Antibody substitutions against a cupin type-2 domain-containing protein

The starting design is an antibody Fv whose heavy chain (HC) and light chain (LC) sit across strands and loops of a cupin type-2 domain-containing protein.

Target: MSLIDFKSVAAAQAVAWKSTIVGEVGPARIKVLRMDAQAYEAEVHDYNEGLLVLDGRMMLEVGGETIVVEAGQMYLALAGTLHAVLPGSHGTLAIIDV

Starting design: VH: QVQLLESGAELARPGASVKLSCKASGYTFTLYSIQWVRQRPGQGLEWIGAIDIKNGTTRYSQKFKGKATLTADTSSSTASMQLSSLASEDSAVYYCARWFFGMDYWGQGTSVTVSS VL: DIQMTQSPSSLSASLGGKVTITCKANQDIFGFVAWYQHKPGKGPRLLIYYAGRLASGISSRFSGSGSGRDYSFSISNLEPEDAATYYCLQSLGSIKTFGGGTKLEIK

This is the structural model for those sequences.
Amino acid sequence: MSLIDFKSVAAAQAVAWKSTIVGEVGPARIKVLRMDAQAYEAEVHDYNEGLLVLDGRMMLEVGGETIVVEAGQMYLALAGTLHAVLPGSHGTLAIIDV
Amino acid sequence: QVQLLESGAELARPGASVKLSCKASGYTFTLYSIQWVRQRPGQGLEWIGAIDIKNGTTRYSQKFKGKATLTADTSSSTASMQLSSLASEDSAVYYCARWFFGMDYWGQGTSVTVSS
Amino acid sequence: DIQMTQSPSSLSASLGGKVTITCKANQDIFGFVAWYQHKPGKGPRLLIYYAGRLASGISSRFSGSGSGRDYSFSISNLEPEDAATYYCLQSLGSIKTFGGGTKLEIK
């Protein structure tokens, strides 16, 4: 219940890049997903989104730049920022948003 | 129909500055960066730099630091590049382009000629 | 800045043939290579991105492949309109670098 195993939850997901809410802290939600090497369409949100890599890496295009987010790093996608997942990602991603 | 319309040809003296403009239409200007590229006569394409329209962050090729200055005006959907201290080697065609997984839309190019 | 070595610098080929152009980076660039066609008097045109994905509206006669530091680009079933100069571009990180270009003549 209070102990959350992100990797186990992510590994149980049938579909890559589909998040599951695993907890809430105040207004914030904590989600997890497993990454695969596929590219995904660009997104933009009206809220901030913390993209925390727990293991592996995430390949990200933001503002015309390519960013490799390594395990133990977070990319904080600010509201109104277009971002897209590029090919070559793998591992476990935690998401903190509202 | 994404369009990037660049300003007209420039003729300048050595030591002068010019400001090139690139007016965007057909898409949400603040969501994409604008890239700048040049081609000198008989030479290949050279990447100059980029500006993130939303936050104003600029990046420059090492070669163009101190030569080019990139700005943007979101109210007019216009990106601009100022070239300073012009010399004959700055004579070239200058392009702007939108970035989305590559430079997917390009302006028609602006010719800059520097002569004494 | 990452260096890109493009070869050959020029080549000639016959209609209906196939050509292959290569680019080599001086470090791993994770497939972040695009290919452009440039004809005199026109702006460049994006053909391939992410090493091998076709840009919107681009013929499947164009293809790209590669990984790590080594990337290639091919045109099959050559047509007269393919006469142009072709460039690779690396886009890893915040700084982009063109290869030196390859001038293709159709004879």

Residues are numbered sequentially along each chain, not by an antibody scheme. HC L31, Y32 and F100 gather around target L82, while HC W99 and F101 hydrogen-bond to target E61 and HC R59 forms a salt bridge with target E65. The LC aromatics F30, F32 and Y50 cover a patch including target M59, T66 and L86. All structures and binding changes here are computed predictions, not measurements. Each mutant is built on and compared with the running best, initially this design.

1. What does HC F101H do in CDR-H3? Predicted binding is improved, and the mutant becomes the running best. Phenylalanine lies against target E61, A84 and L86. Histidine gives up that packing but keeps the backbone hydrogen bond to E61 and adds one from its side chain. A polar ring probably suits the carboxylate better.

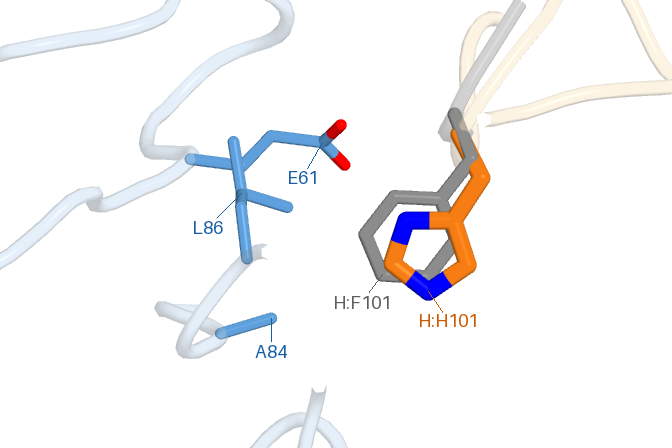
HC F101H beside target E61, A84 and L86, with the old side chain gray, the new one orange and target residues blue. Throughout, dashed lines are the polar contacts of just the one model drawn; the text goes by what most predictions agree on, which may be fewer bonds.

2. How does LC F30G with LC L92V fare? It underperforms badly in silico and is dropped. Glycine removes the CDR-L1 ring resting on target R57 and M59, while position 92 in CDR-L3 only grazes target T66 either way. HC R59 also loses packing with target E65. The missing ring is the likelier cause, though neither substitution is tested alone.

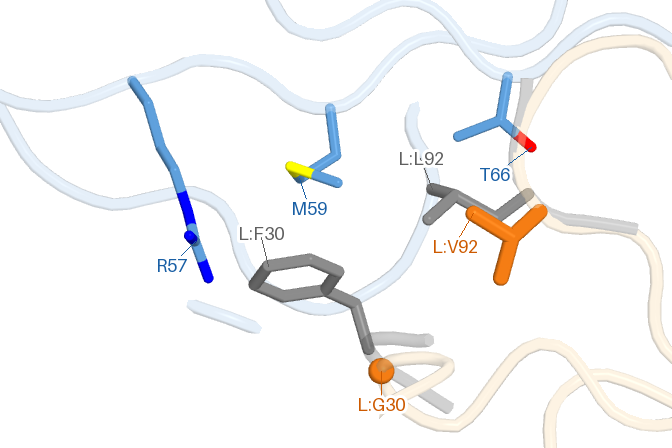
LC F30G and L92V with target R57, M59 and T66.

3. What follows from HC K54V in CDR-H2? Predicted binding is reduced, so lysine stays. Its long side chain lies along target G80, which valine hardly reaches. A short, branched residue seems unable to span the gap to this loop.

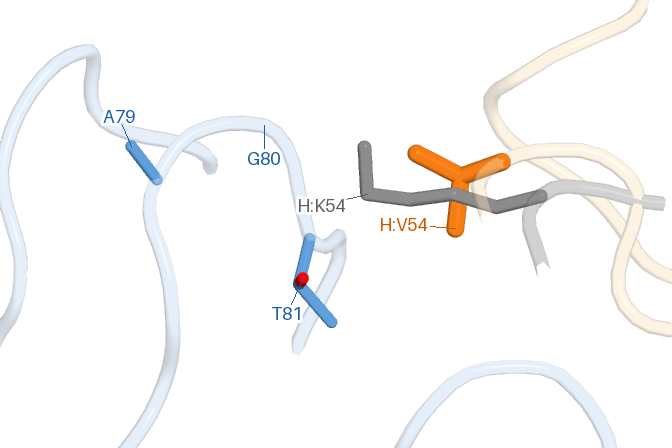
HC K54V with target A79, G80 and T81.

4. What about HC D52Y, also in CDR-H2? This mutant outperforms the running best in silico and replaces it. Aspartate only brushes target G63, whereas tyrosine settles against target V62 and G63, and HC K54 gains contact with target T81. The broad ring plausibly fills space beside a turn that offers aspartate no positive charge.

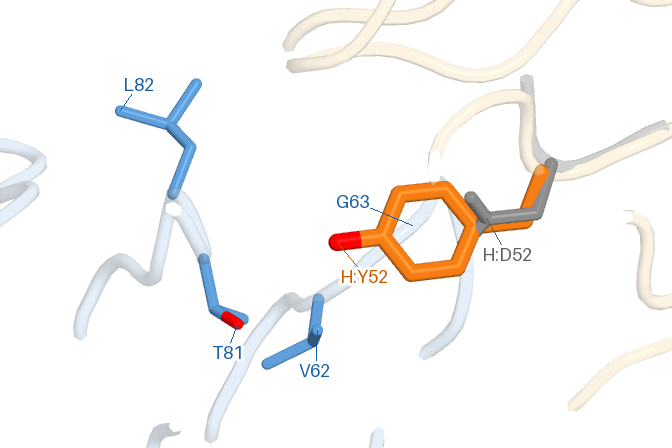
HC D52Y with target V62, G63, T81 and L82.

5. How does HC H101N compare? Predicted binding is sharply reduced, and histidine is retained. Asparagine can also donate hydrogen bonds, yet both the backbone and side-chain bonds to target E61 disappear, leaving a glancing contact. Polarity alone appears insufficient without suitable reach and geometry.

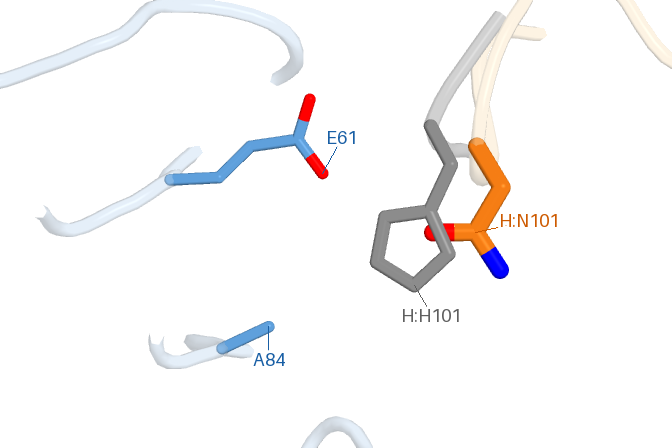
HC H101N with target E61 and A84.

6. What happens when HC K54I joins LC F32V? The pair underperforms in silico and is set aside. Isoleucine loses lysine's packing with target G80 and T81, and valine in CDR-L1 keeps target T66 but loses M59 and L86. HC Y52 shifts from target V62 to E65, HC R59 loses packing with E65, and LC F30 gains contact with target M59. Either shortened side chain could be responsible.

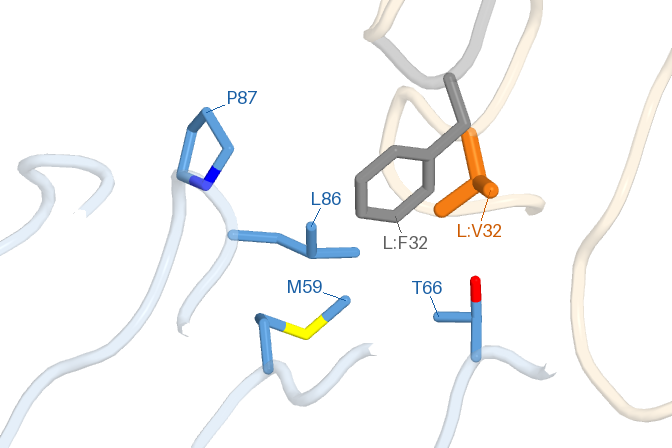
LC F32V with target M59, T66, L86 and P87.

7. What is the effect of LC R53I in CDR-L2? Predicted binding is essentially unchanged, and the running best stands. Arginine only skims target A39, and isoleucine makes no lasting contact, so this position seems peripheral.

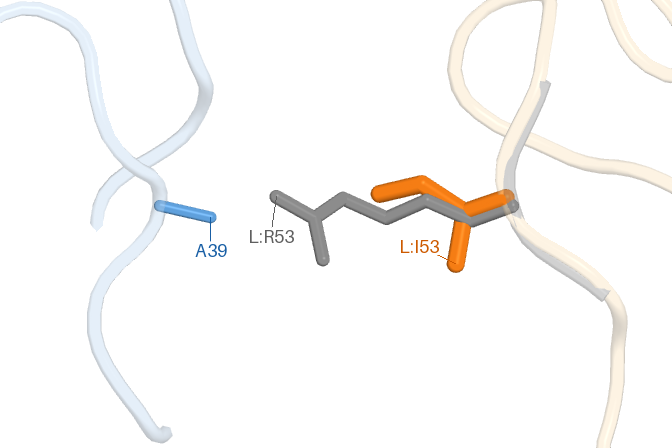
LC R53I with target A39.

8. How do LC F32L and LC Y50F perform together? Predicted binding is improved, and both are carried forward. Leucine loses target M59 but keeps T66 and, unlike valine, L86, while LC F30 picks up M59. Phenylalanine in CDR-L2 holds target L86 and P87 and adds A39. Shedding the hydroxyl may suit this nonpolar patch, but the credit cannot be divided.

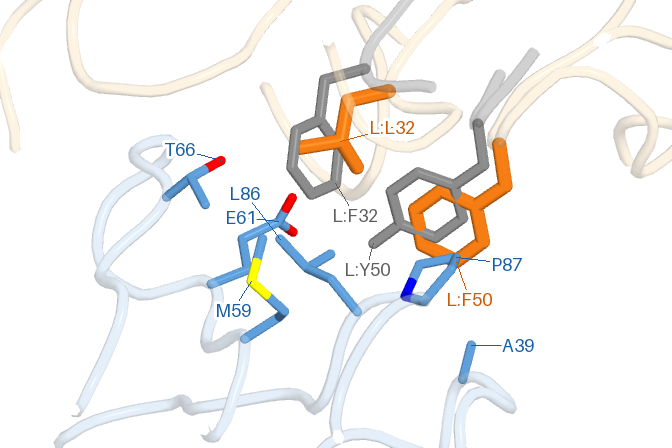
LC F32L and Y50F with target A39, M59, E61, T66, L86 and P87.

9. What does LC S94Y do in CDR-L3? It performs about the same in silico and is not adopted. Serine and tyrosine both rest against target E65, and the larger ring finds no new partner.

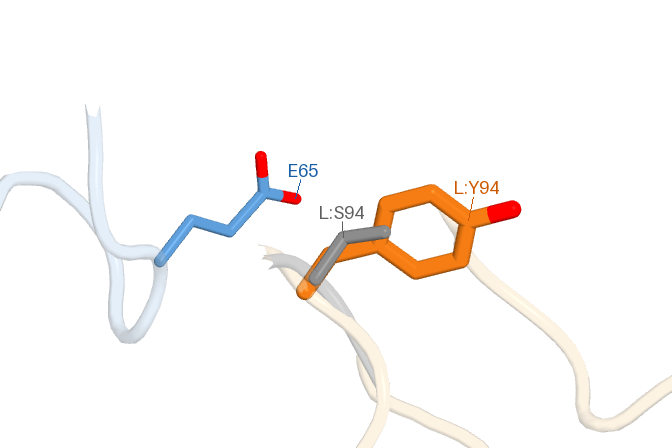
LC S94Y with target E65.

10. What comes of HC H101K with LC L92T? Predicted binding is reduced, so neither is kept. Lysine preserves the backbone hydrogen bond to target E61 but loses the side-chain bond, forming no salt bridge despite its charge. Threonine, like leucine, scarcely meets target T66. The lost bond is a plausible cause, although the pairing leaves this open.

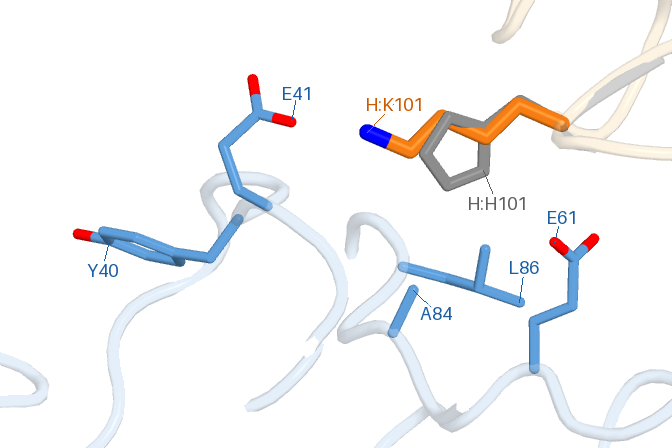
HC H101K with target Y40, E41, E61, A84 and L86.

11. How does HC Y52Q with LC G93R fare? The mutant underperforms by a wide margin in silico and is discarded. Glutamine stays against target G63 and hydrogen-bonds to its backbone, but loses V62. Arginine in CDR-L3 loses glycine's backbone-to-backbone bond with target T66 and finds no replacement. HC S33 and LC S94 gain hydrogen bonds to target G63 and E65 respectively, while HC K54, LC F30 and LC L32 lose packing with target T81, M59 and T66 respectively. The new bonds apparently cannot offset these losses.

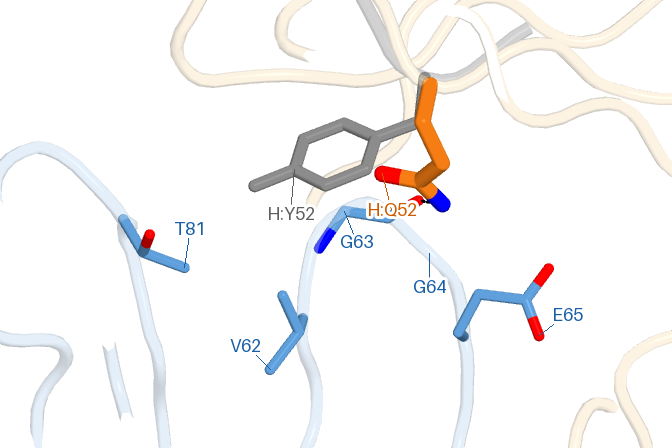
HC Y52Q with target V62, G63, G64, E65 and T81.

12. What about HC S33G in CDR-H1? Predicted binding is about level, and serine remains. Both residues sit at the fringe of target G63 and G64. HC K54 gains a hydrogen bond to the backbone of target A79, with no evident benefit.

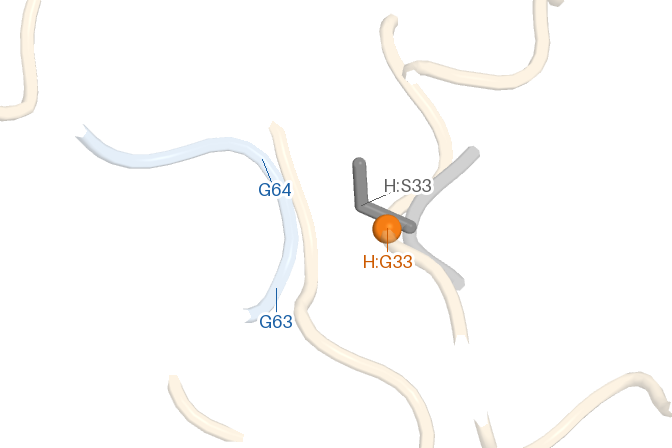
HC S33G with target G63 and G64.

13. What does combining HC S33A and LC R53S do? The mutant roughly ties the running best in silico and does not replace it. Alanine, like serine, only brushes target G63 and G64, and LC position 53 loses its faint contact with target A39. Both sites seem tolerant of the residues tried.

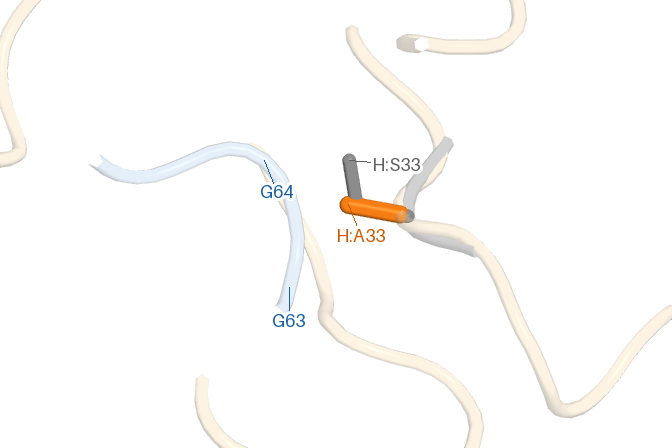
HC S33A with target G63 and G64.

14. What happens with HC L31I and LC G93R? Predicted binding is reduced, and both are left behind. Isoleucine in CDR-H1 meets target L82 as leucine does. Arginine again loses the backbone bond to target T66, and LC F30 loses target M59. Suspicion falls on arginine, perhaps because this loop needs glycine's flexibility, but G93R is never tested alone.

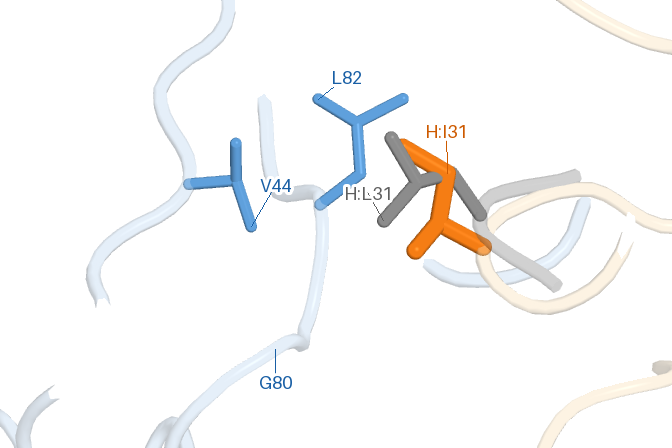
HC L31I with target V44, G80 and L82.

15. How does HC L31F with LC L92F compare? It outperforms the running best in silico and takes its place. HC F31 keeps target L82 and extends to V44. LC F92 spreads across target M59, T66 and V68, where leucine only grazed T66. HC S33 and K54 gain hydrogen bonds to the backbones of target G63 and A79 respectively, while LC G93 loses its bond to target T66 and LC S94 its packing with target E65. The two rings probably cover enough nonpolar surface to compensate, though their separate contributions are unknown.

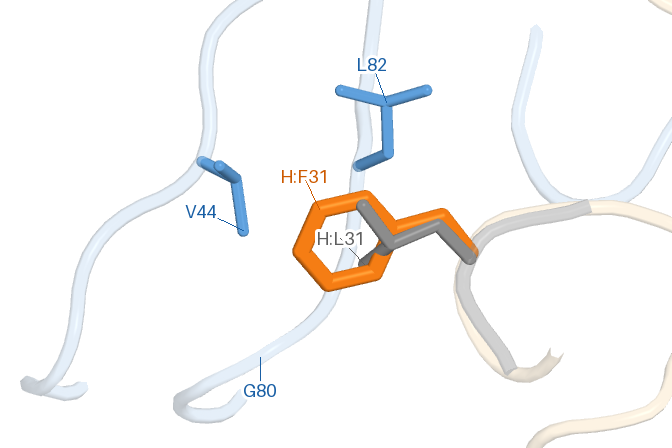
HC L31F with target V44, G80 and L82.

This last mutant is the best overall, carrying HC L31F, D52Y and F101H with LC F32L, Y50F and L92F. Its predicted binding is greatly improved over the start, and its interface is modelled with confidence.

Final design: VH: QVQLLESGAELARPGASVKLSCKASGYTFTFYSIQWVRQRPGQGLEWIGAIYIKNGTTRYSQKFKGKATLTADTSSSTASMQLSSLASEDSAVYYCARWFHGMDYWGQGTSVTVSS VL: DIQMTQSPSSLSASLGGKVTITCKANQDIFGLVAWYQHKPGKGPRLLIYFAGRLASGISSRFSGSGSGRDYSFSISNLEPEDAATYYCLQSFGSIKTFGGGTKLEIK

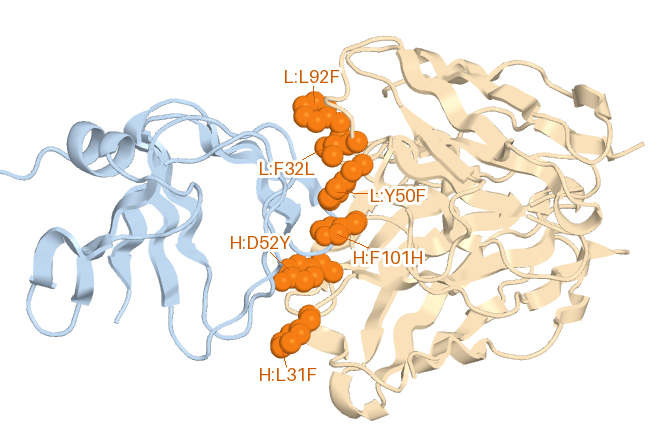
The whole final complex, with the target pale blue, the binder pale orange and side chains that differ from the start as orange spheres.

The predictions favor broad nonpolar coverage around a polar anchor at target E61. That glutamate takes hydrogen bonds from HC W99 and H101, with histidine preferred over phenylalanine, asparagine and probably lysine. HC F31, Y32 and F100 surround target L82, an aromatic at HC 52 covers target V62 and G63, and the long HC K54 reaches the target's A79 to T81 loop. HC R59 supplies a positive charge for target E65. On the LC, the favored set is F30 and F92 over the strands bearing target M59 and V68, with L32 and F50 around target L86, although these were only varied in pairs.

The predictions argue against short, branched residues at HC 54 and, less certainly, against stripping the rings from LC 30 or HC 52, valine at LC 32 and arginine at LC 93. The substitutions tried at HC 33, LC 53 and LC 94 make little computed difference.